Researcher: The target is an archaeal PINc nucleotide-binding protein, possibly just one domain of it, and the binder is a 70-residue minibinder.

Target: MDIVVDANILFSALIKDDHIRGLLLFIKHKIYVPEFILDEINKYKEEIIKRGNISEEEFKEVFNEILENSKINIVPKEDFESYIGKAREISPDLKDIHYFALALKLNCPICSDDKDFKRQDKVKILKTSEVDIY

Starting binder: SKERRRKMLKVSVNLLREYADDSLTNKDLYEILKKVKAYMLSIISYYTDEEVKEKLKEKVKEEIEKTKAQ

A model of the two together, with the target as the first chain:
Amino acid sequence: MDIVVDANILFSALIKDDHIRGLLLFIKHKIYVPEFILDEINKYKEEIIKRGNISEEEFKEVFNEILENSKINIVPKEDFESYIGKAREISPDLKDIHYFALALKLNCPICSDDKDFKRQDKVKILKTSEVDIY
Amino acid sequence: SKERRRKMLKVSVNLLREYADDSLTNKDLYEILKKVKAYMLSIISYYTDEEVKEKLKEKVKEEIEKTKAQ
Repeated sequence: MDIVVDANILFSALIKDDHIRGLLLFIKHKIYVPEFILDEINKYKEEIIKRGNISEEEFKEVFNEILENSKINIVPKEDFESYIGKAREISPDLKDIHYFALALKLNCPICSDDKDFKRQDKVKILKTSEVDIY
Repeated sequence: SKERRRKMLKVSVNLLREYADDSLTNKDLYEILKKVKAYMLSIISYYTDEEVKEKLKEKVKEEIEKTKAQ
């Protein structure tokens, strides 16, 4: 099963959530993220450092460890941009349209613990607790 | 070196994927990985890559068995 992961899942892993780190590293499903996630992580880098109580060097190390070892596939914007219009119609929040567009293109769920993602019925939303059960 | 440590960390993750079974949660696997990484860092300067890989294999098997015994 393919799955799109939202930015907050990666954010949680970066601020030392060991359960989420384990999920990203050892889940057997293919994980996809839109290229936009890199901009979001960079935008919130200082907040992640502060909340994780880590140095900038530790942030870079953990980020690289997760990306290099979790087999996350970063999808270029060009590969899903034709779905942005529909994503804008269904996404509850404009900041999330890239994740919805990618999920629509791939015809797969989004993994998110944010209840706002469920305020639509076109894309299936799985909590982190639901992704690797069964 | 930094590159060598990254290589051996990747080896450690792949060893865990190979030897772990469904009785271990993803959190269990991450806790084991932390122990294996600490061990790797303690030995990497004293052995060749091939020797480190073999020692990591034994360490992974050991930590899996310890966790399953809990």

Where do they meet?

Modeller: At a mostly helical site. Binder Val13, Leu16, Arg17, Leu29 and Leu33 gather around target Phe26, with salt bridges to target Asp18, Glu65 and Glu68 alongside. All structures and binding changes here come from a computational model, not from measurement.

Researcher: Should the N26P variant bind worse than the starting design?

Modeller: No, it is predicted to bind far better, and becomes the best design so far. In binder helix 2, Asn26 touches target Gly22 and Leu23 and hydrogen-bonds to Asp132. Proline gives up that bond but adds target His19 and Ile133, while the binder loop gains contacts with target Tyr134. A compact, nonpolar residue seems to suit this spot.

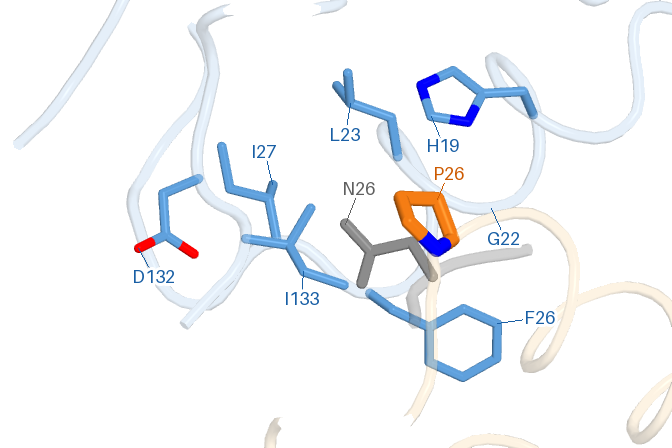
N26P near target His19, Gly22, Leu23, Asp132 and Ile133, with the old side chain gray, the new one orange and target residues blue. Here and below, any dashes link polar atoms that lie close in one sampled model; the discussion ignores those that don't recur across predictions.

Researcher: Rate S45P: helps, hurts or neutral?

Modeller: Neutral in the prediction, so it is not kept. Neither residue makes steady target contact from this part of helix 2. Proline often disrupts helices, but no cost shows here.

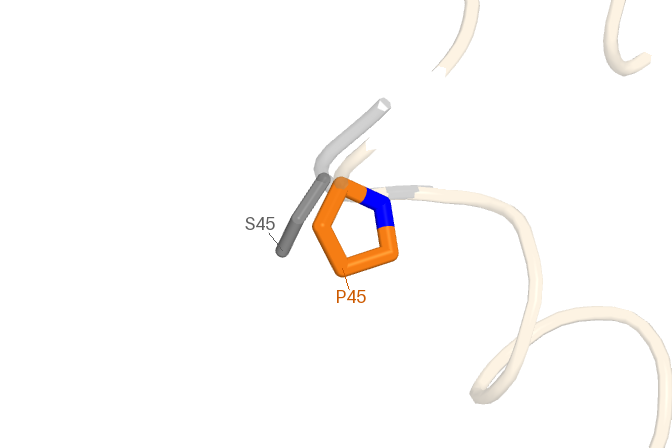
S45P, with no target residue close enough to draw.

Researcher: How would V13L change engagement with the target?

Modeller: Predicted engagement is about unchanged, so valine stays. Both side chains reach from helix 1 to target Phe26 and Asn69, suggesting room for either hydrophobic residue. A new hydrogen bond from binder Lys10 to target Asn69 brings no evident benefit.

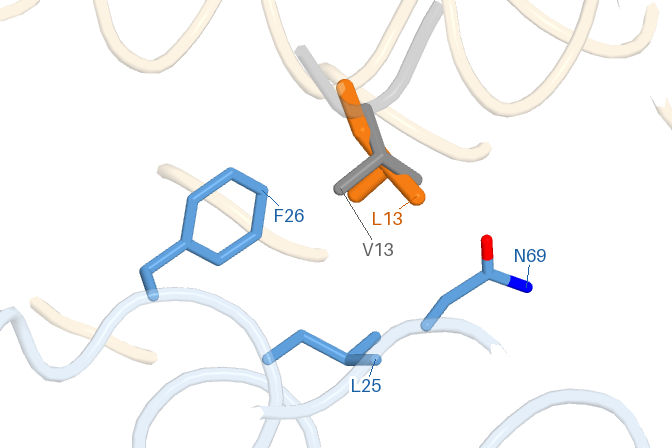
V13L near target Leu25, Phe26 and Asn69.

Researcher: Tell me plainly whether D22T, P26K and Y30F together help or harm binding.

Modeller: They harm predicted binding greatly and are dropped. Beforehand, binder Asp22 touches target Tyr134, binder Pro26 sits against target Leu23 and Ile133, and binder Tyr30 hydrogen-bonds to target Arg21. The variant cannot be placed reliably, so its contacts are unknown. A long, charged lysine may fit poorly in proline's place, but no single mutation can be blamed.

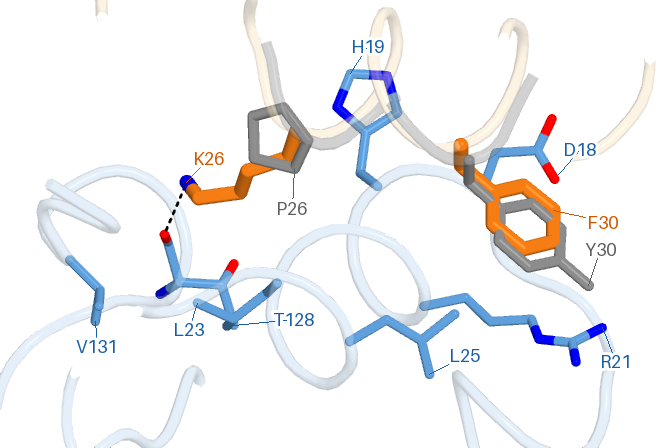
P26K and Y30F with target Asp18, His19, Arg21, Leu23 and Leu25.

Researcher: What is your best estimate for K27S: does it strengthen, weaken or preserve binding?

Modeller: Preserves it, by this estimate, and lysine stays. Either residue only grazes target Asp18 and His19 from helix 2, so there is probably little to lose.

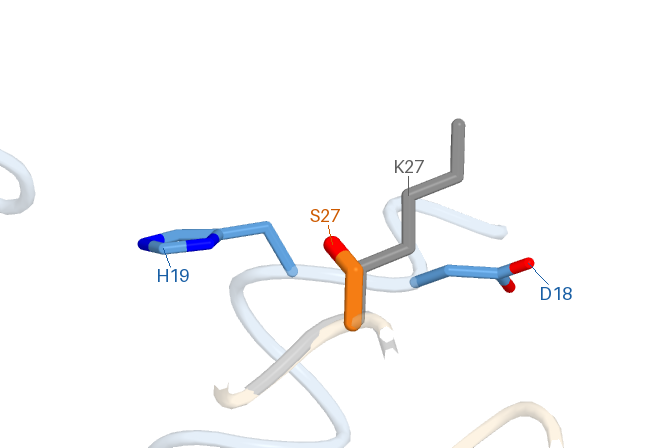
K27S near target Asp18 and His19.

Researcher: Should L9K bind worse than the best design so far?

Modeller: Yes, it is predicted to be worse, so leucine stays. Binder Leu9 in helix 1 rests against target Glu65. Lysine holds no steady contact despite its complementary charge, and binder Lys10 loses a hydrogen bond to the backbone of target Glu68. Packing appears more useful here than a possible charge pair.

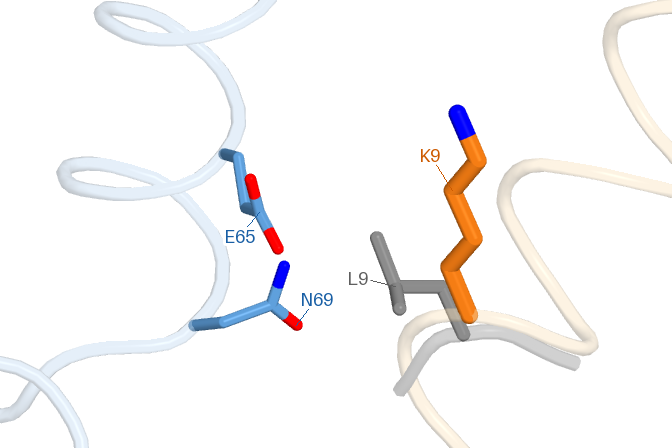
L9K near target Glu65 and Asn69.

Researcher: How do you rate M40S: helpful, harmful or neutral?

Modeller: Helpful in the prediction, and it joins N26P in the best design so far. Neither methionine nor the smaller, polar serine steadily touches the target from this helix 2 position, so the contacts do not explain the gain.

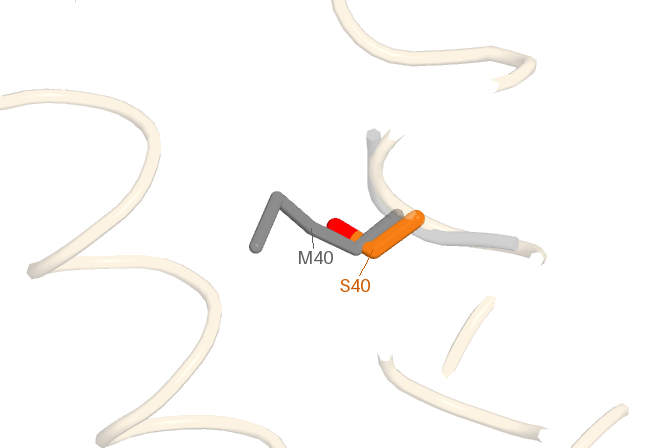
M40S, with no target residue close enough to draw.

Researcher: How would A20G, P26A and L41E together change engagement?

Modeller: They weaken modelled engagement and are not kept. Binder Ala26 retains target Gly22, Leu23 and Ile133 but loses His19. Binder Val13 slips off target Phe26, while binder Tyr30 picks up target Gly22. Binder positions 20, in the loop, and 41, in helix 2, have no steady contact before or after. The cost cannot be assigned to one mutation.

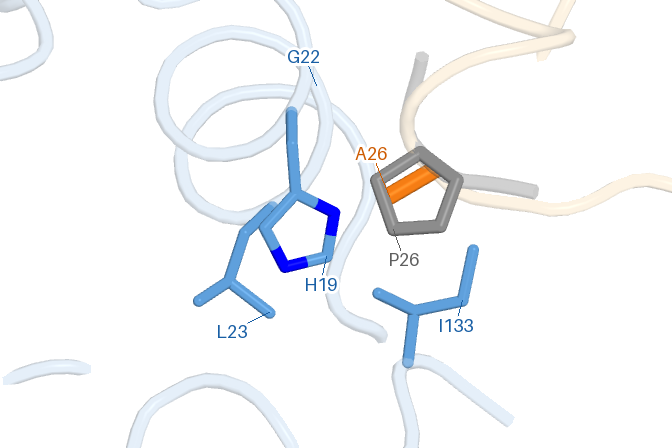
P26A near target His19, Gly22, Leu23 and Ile133.

Researcher: Plainly, does combining R6S, L16F and K27H help or harm?

Modeller: It harms predicted binding greatly, so the set is dropped. In binder helix 1, Ser6 cannot replace arginine's salt bridge to target Glu68. Binder Phe16 still meets target Phe26, but binder Arg17 no longer does, perhaps through crowding. In binder helix 2, His27 only brushes target His19, where lysine rests in the best design so far. Any of these losses could contribute.

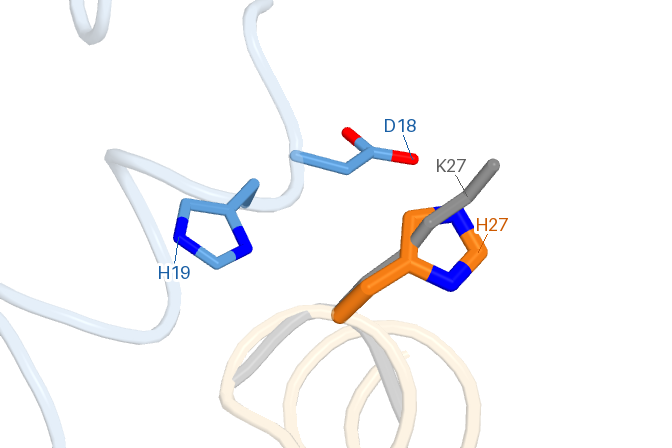
K27H near target Asp18 and His19.

Researcher: Would you estimate that Y30K strengthens, weakens or preserves binding?

Modeller: Weakens it greatly, by this estimate, so tyrosine stays. Binder Tyr30 in helix 2 lies against target Asp18, Arg21 and Leu25 and hydrogen-bonds to that arginine. Lysine loses the bond and the leucine contact, and puts a positive charge beside target Arg21. Repulsion may unsettle its neighbours: binder Pro26 loses target Leu23, binder Lys27 loses target His19, and binder Lys34 loses its salt bridge to target Asp18.

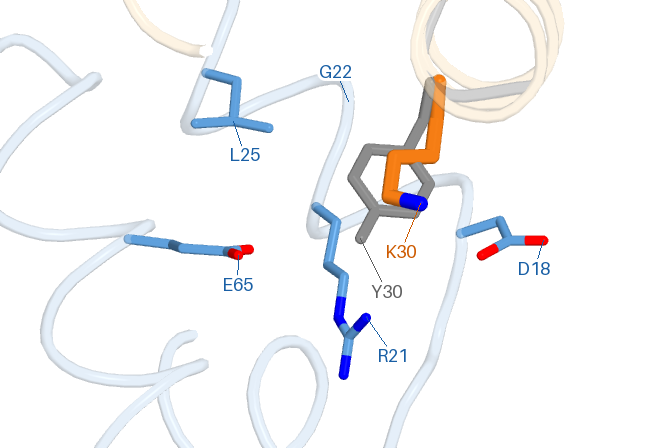
Y30K near target Asp18, Arg21 and Leu25.

Researcher: Should we expect L29T to bind worse than the best design so far?

Modeller: Yes, far worse in the prediction, and it is discarded. Threonine still reaches target Phe26 from helix 2, but is smaller and more polar than leucine and probably covers the ring less well. Binder Val13 also loses that ring, and binder Leu24 loses a backbone hydrogen bond to target Tyr134. A new one from binder Arg17 to target Lys28 apparently cannot compensate.

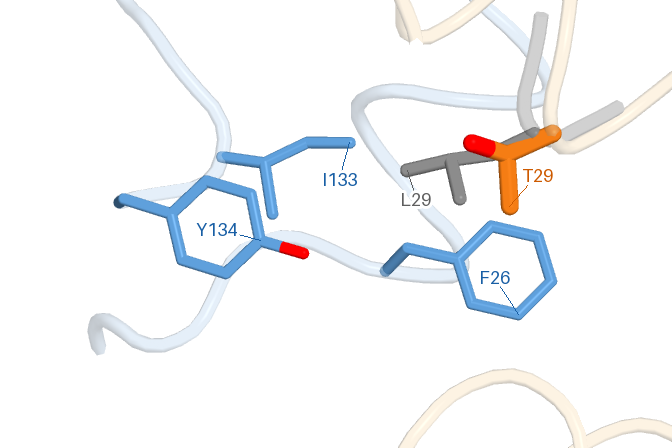
L29T near target Phe26, Ile133 and Tyr134.

Researcher: Rate P26A, E31K and T48S as a set: helps, hurts or neutral?

Modeller: Helps, as modelled, and all three enter the best design so far. Binder Ala26 again keeps target Gly22, Leu23 and Ile133 while losing His19. In helix 2, E31K removes a negative charge near target Asp18, though lysine only skims that residue. Binder loop position 48 has no steady contact either way. Relief of repulsion is plausible, but no variant isolates it.

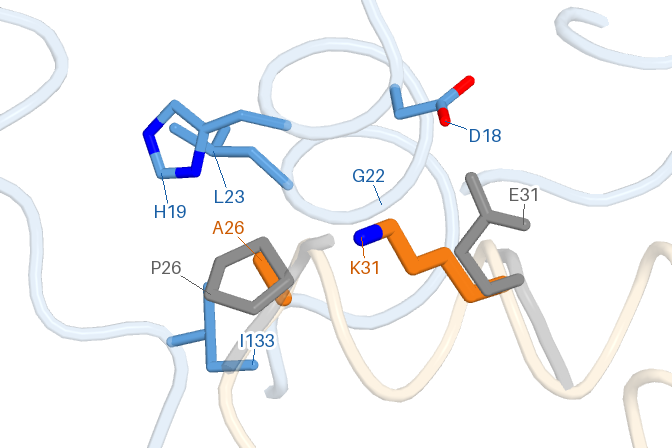
P26A and E31K near target Asp18, His19, Gly22, Leu23 and Ile133.

Researcher: What would L9N, D21M and L33V do to engagement?

Modeller: They weaken predicted engagement greatly and are left out. Binder Asn9 scarcely reaches target Glu65, leucine's former partner, and binder Arg6 loses its salt bridge to target Glu68. In the binder loop, Met21 keeps the backbone hydrogen bond to target Tyr134. In binder helix 2, the shorter Val33 still touches target Phe26. The lost packing echoes L9K, although the other mutations may share the cost.

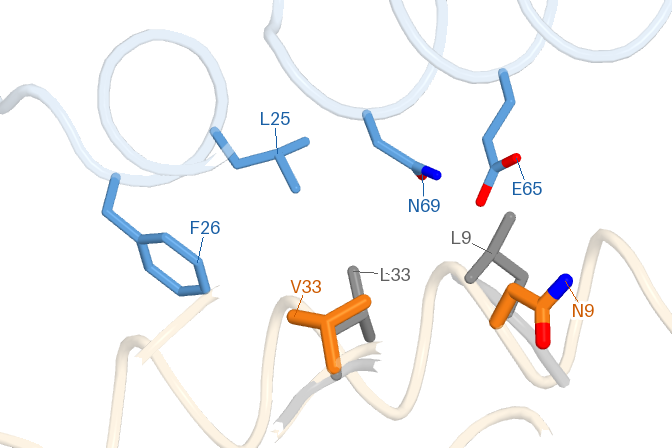
L33V and L9N near target Leu25, Phe26, Glu65 and Asn69.

Researcher: Tell me plainly whether Y30M helps or harms.

Modeller: Neither, really, in the prediction, so tyrosine remains. Methionine keeps contact with target Asp18 and Arg21, without the hydrogen bond or the contact with target Leu25. Those two therefore look dispensable, which suggests that charge is lysine's main problem at this position.

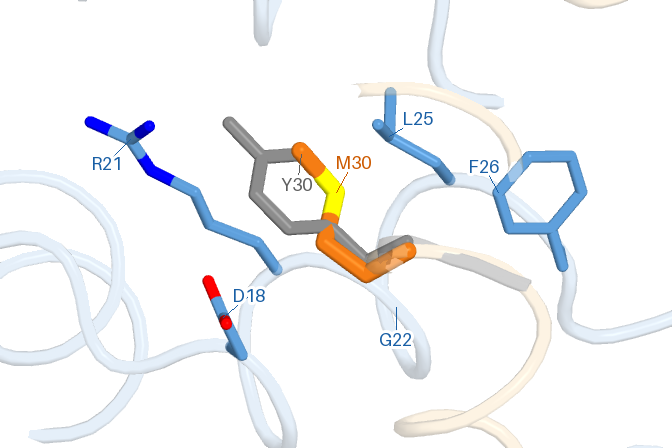
Y30M near target Asp18, Arg21 and Leu25.

Researcher: What is your estimate for A20G alone?

Modeller: It preserves predicted binding and is not adopted. Neither loop residue steadily contacts the target, though binder Tyr30 gains target Gly22. Glycine's flexibility seems tolerated, so it is unlikely by itself to explain the earlier loss alongside P26A and L41E.

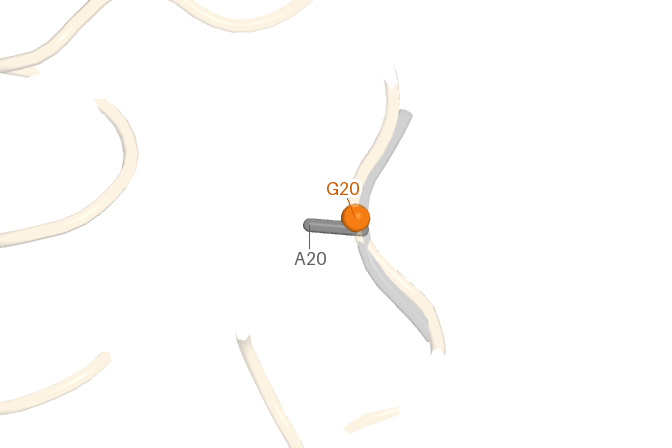
A20G, with no target residue close enough to draw.

Researcher: Should A26I bind worse than the best design so far?

Modeller: Yes, it is predicted to be far worse, so alanine stays. Isoleucine keeps target Gly22 and Leu23 but loses Ile133. Binder Val13 loses target Phe26, and binder Tyr30 gains target Gly22 but drops its hydrogen bond to target Arg21. Since proline and alanine both fit, the branched side chain is probably too bulky and shifts the interface.

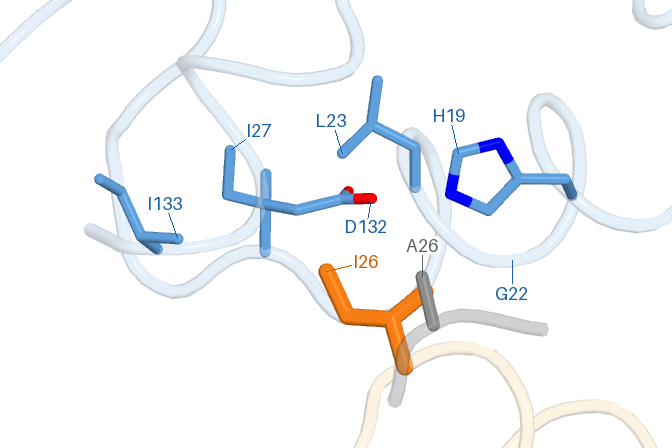
A26I near target His19, Gly22, Leu23 and Ile133.

Researcher: Rate D22L: helps, hurts or neutral?

Modeller: Neutral, as computed, and aspartate stays. Both residues lean on target Tyr134 from the loop, so that contact does not appear to need a charge.

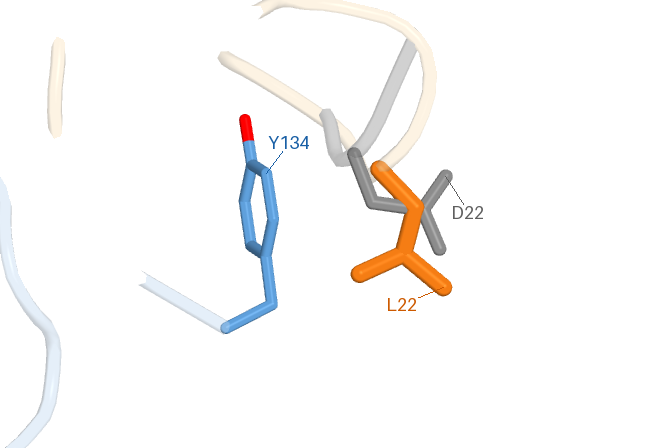
D22L near target Tyr134.

Researcher: Which design is best overall?

Modeller: The one carrying N26A, E31K, M40S and T48S relative to the start. It is predicted to bind far better than the starting design, with a confidently modelled interface.

Its sequence is: SKERRRKMLKVSVNLLREYADDSLTAKDLYKILKKVKAYSLSIISYYSDEEVKEKLKEKVKEEIEKTKAQ

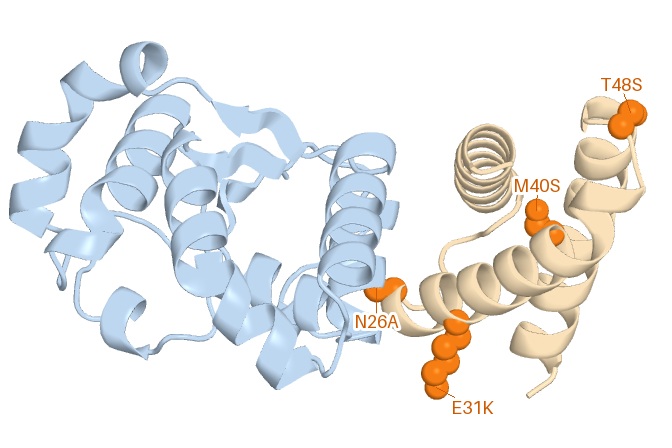
The whole final complex, with the target pale blue, the binder pale orange and side chains that differ from the start as orange spheres.

Researcher: What does this target want from a binder?

Modeller: The predictions favor hydrophobic cover for target Phe26 from binder Val13, Leu16, Leu29 and Leu33, with leucine also accepted at 13. They favor compact proline or alanine at binder position 26, a large uncharged residue such as tyrosine or methionine at 30, and leucine at 9.

Around that core, the favored design keeps salt bridges from binder Lys2, Arg6, Lys34 and Lys37 to target Glu57, Glu68, Asp18 and Glu65, respectively. Binder Arg17 hydrogen-bonds to the target backbone, and the binder loop makes backbone hydrogen bonds with target Tyr134. Serine is favored at binder position 40 for unclear reasons, and removing the negative charge at 31 may help. On the binder, the predictions argue against bulk at 26, a small polar residue at 29, positive charge at 30, and trading the packing at 9 for a polar side chain.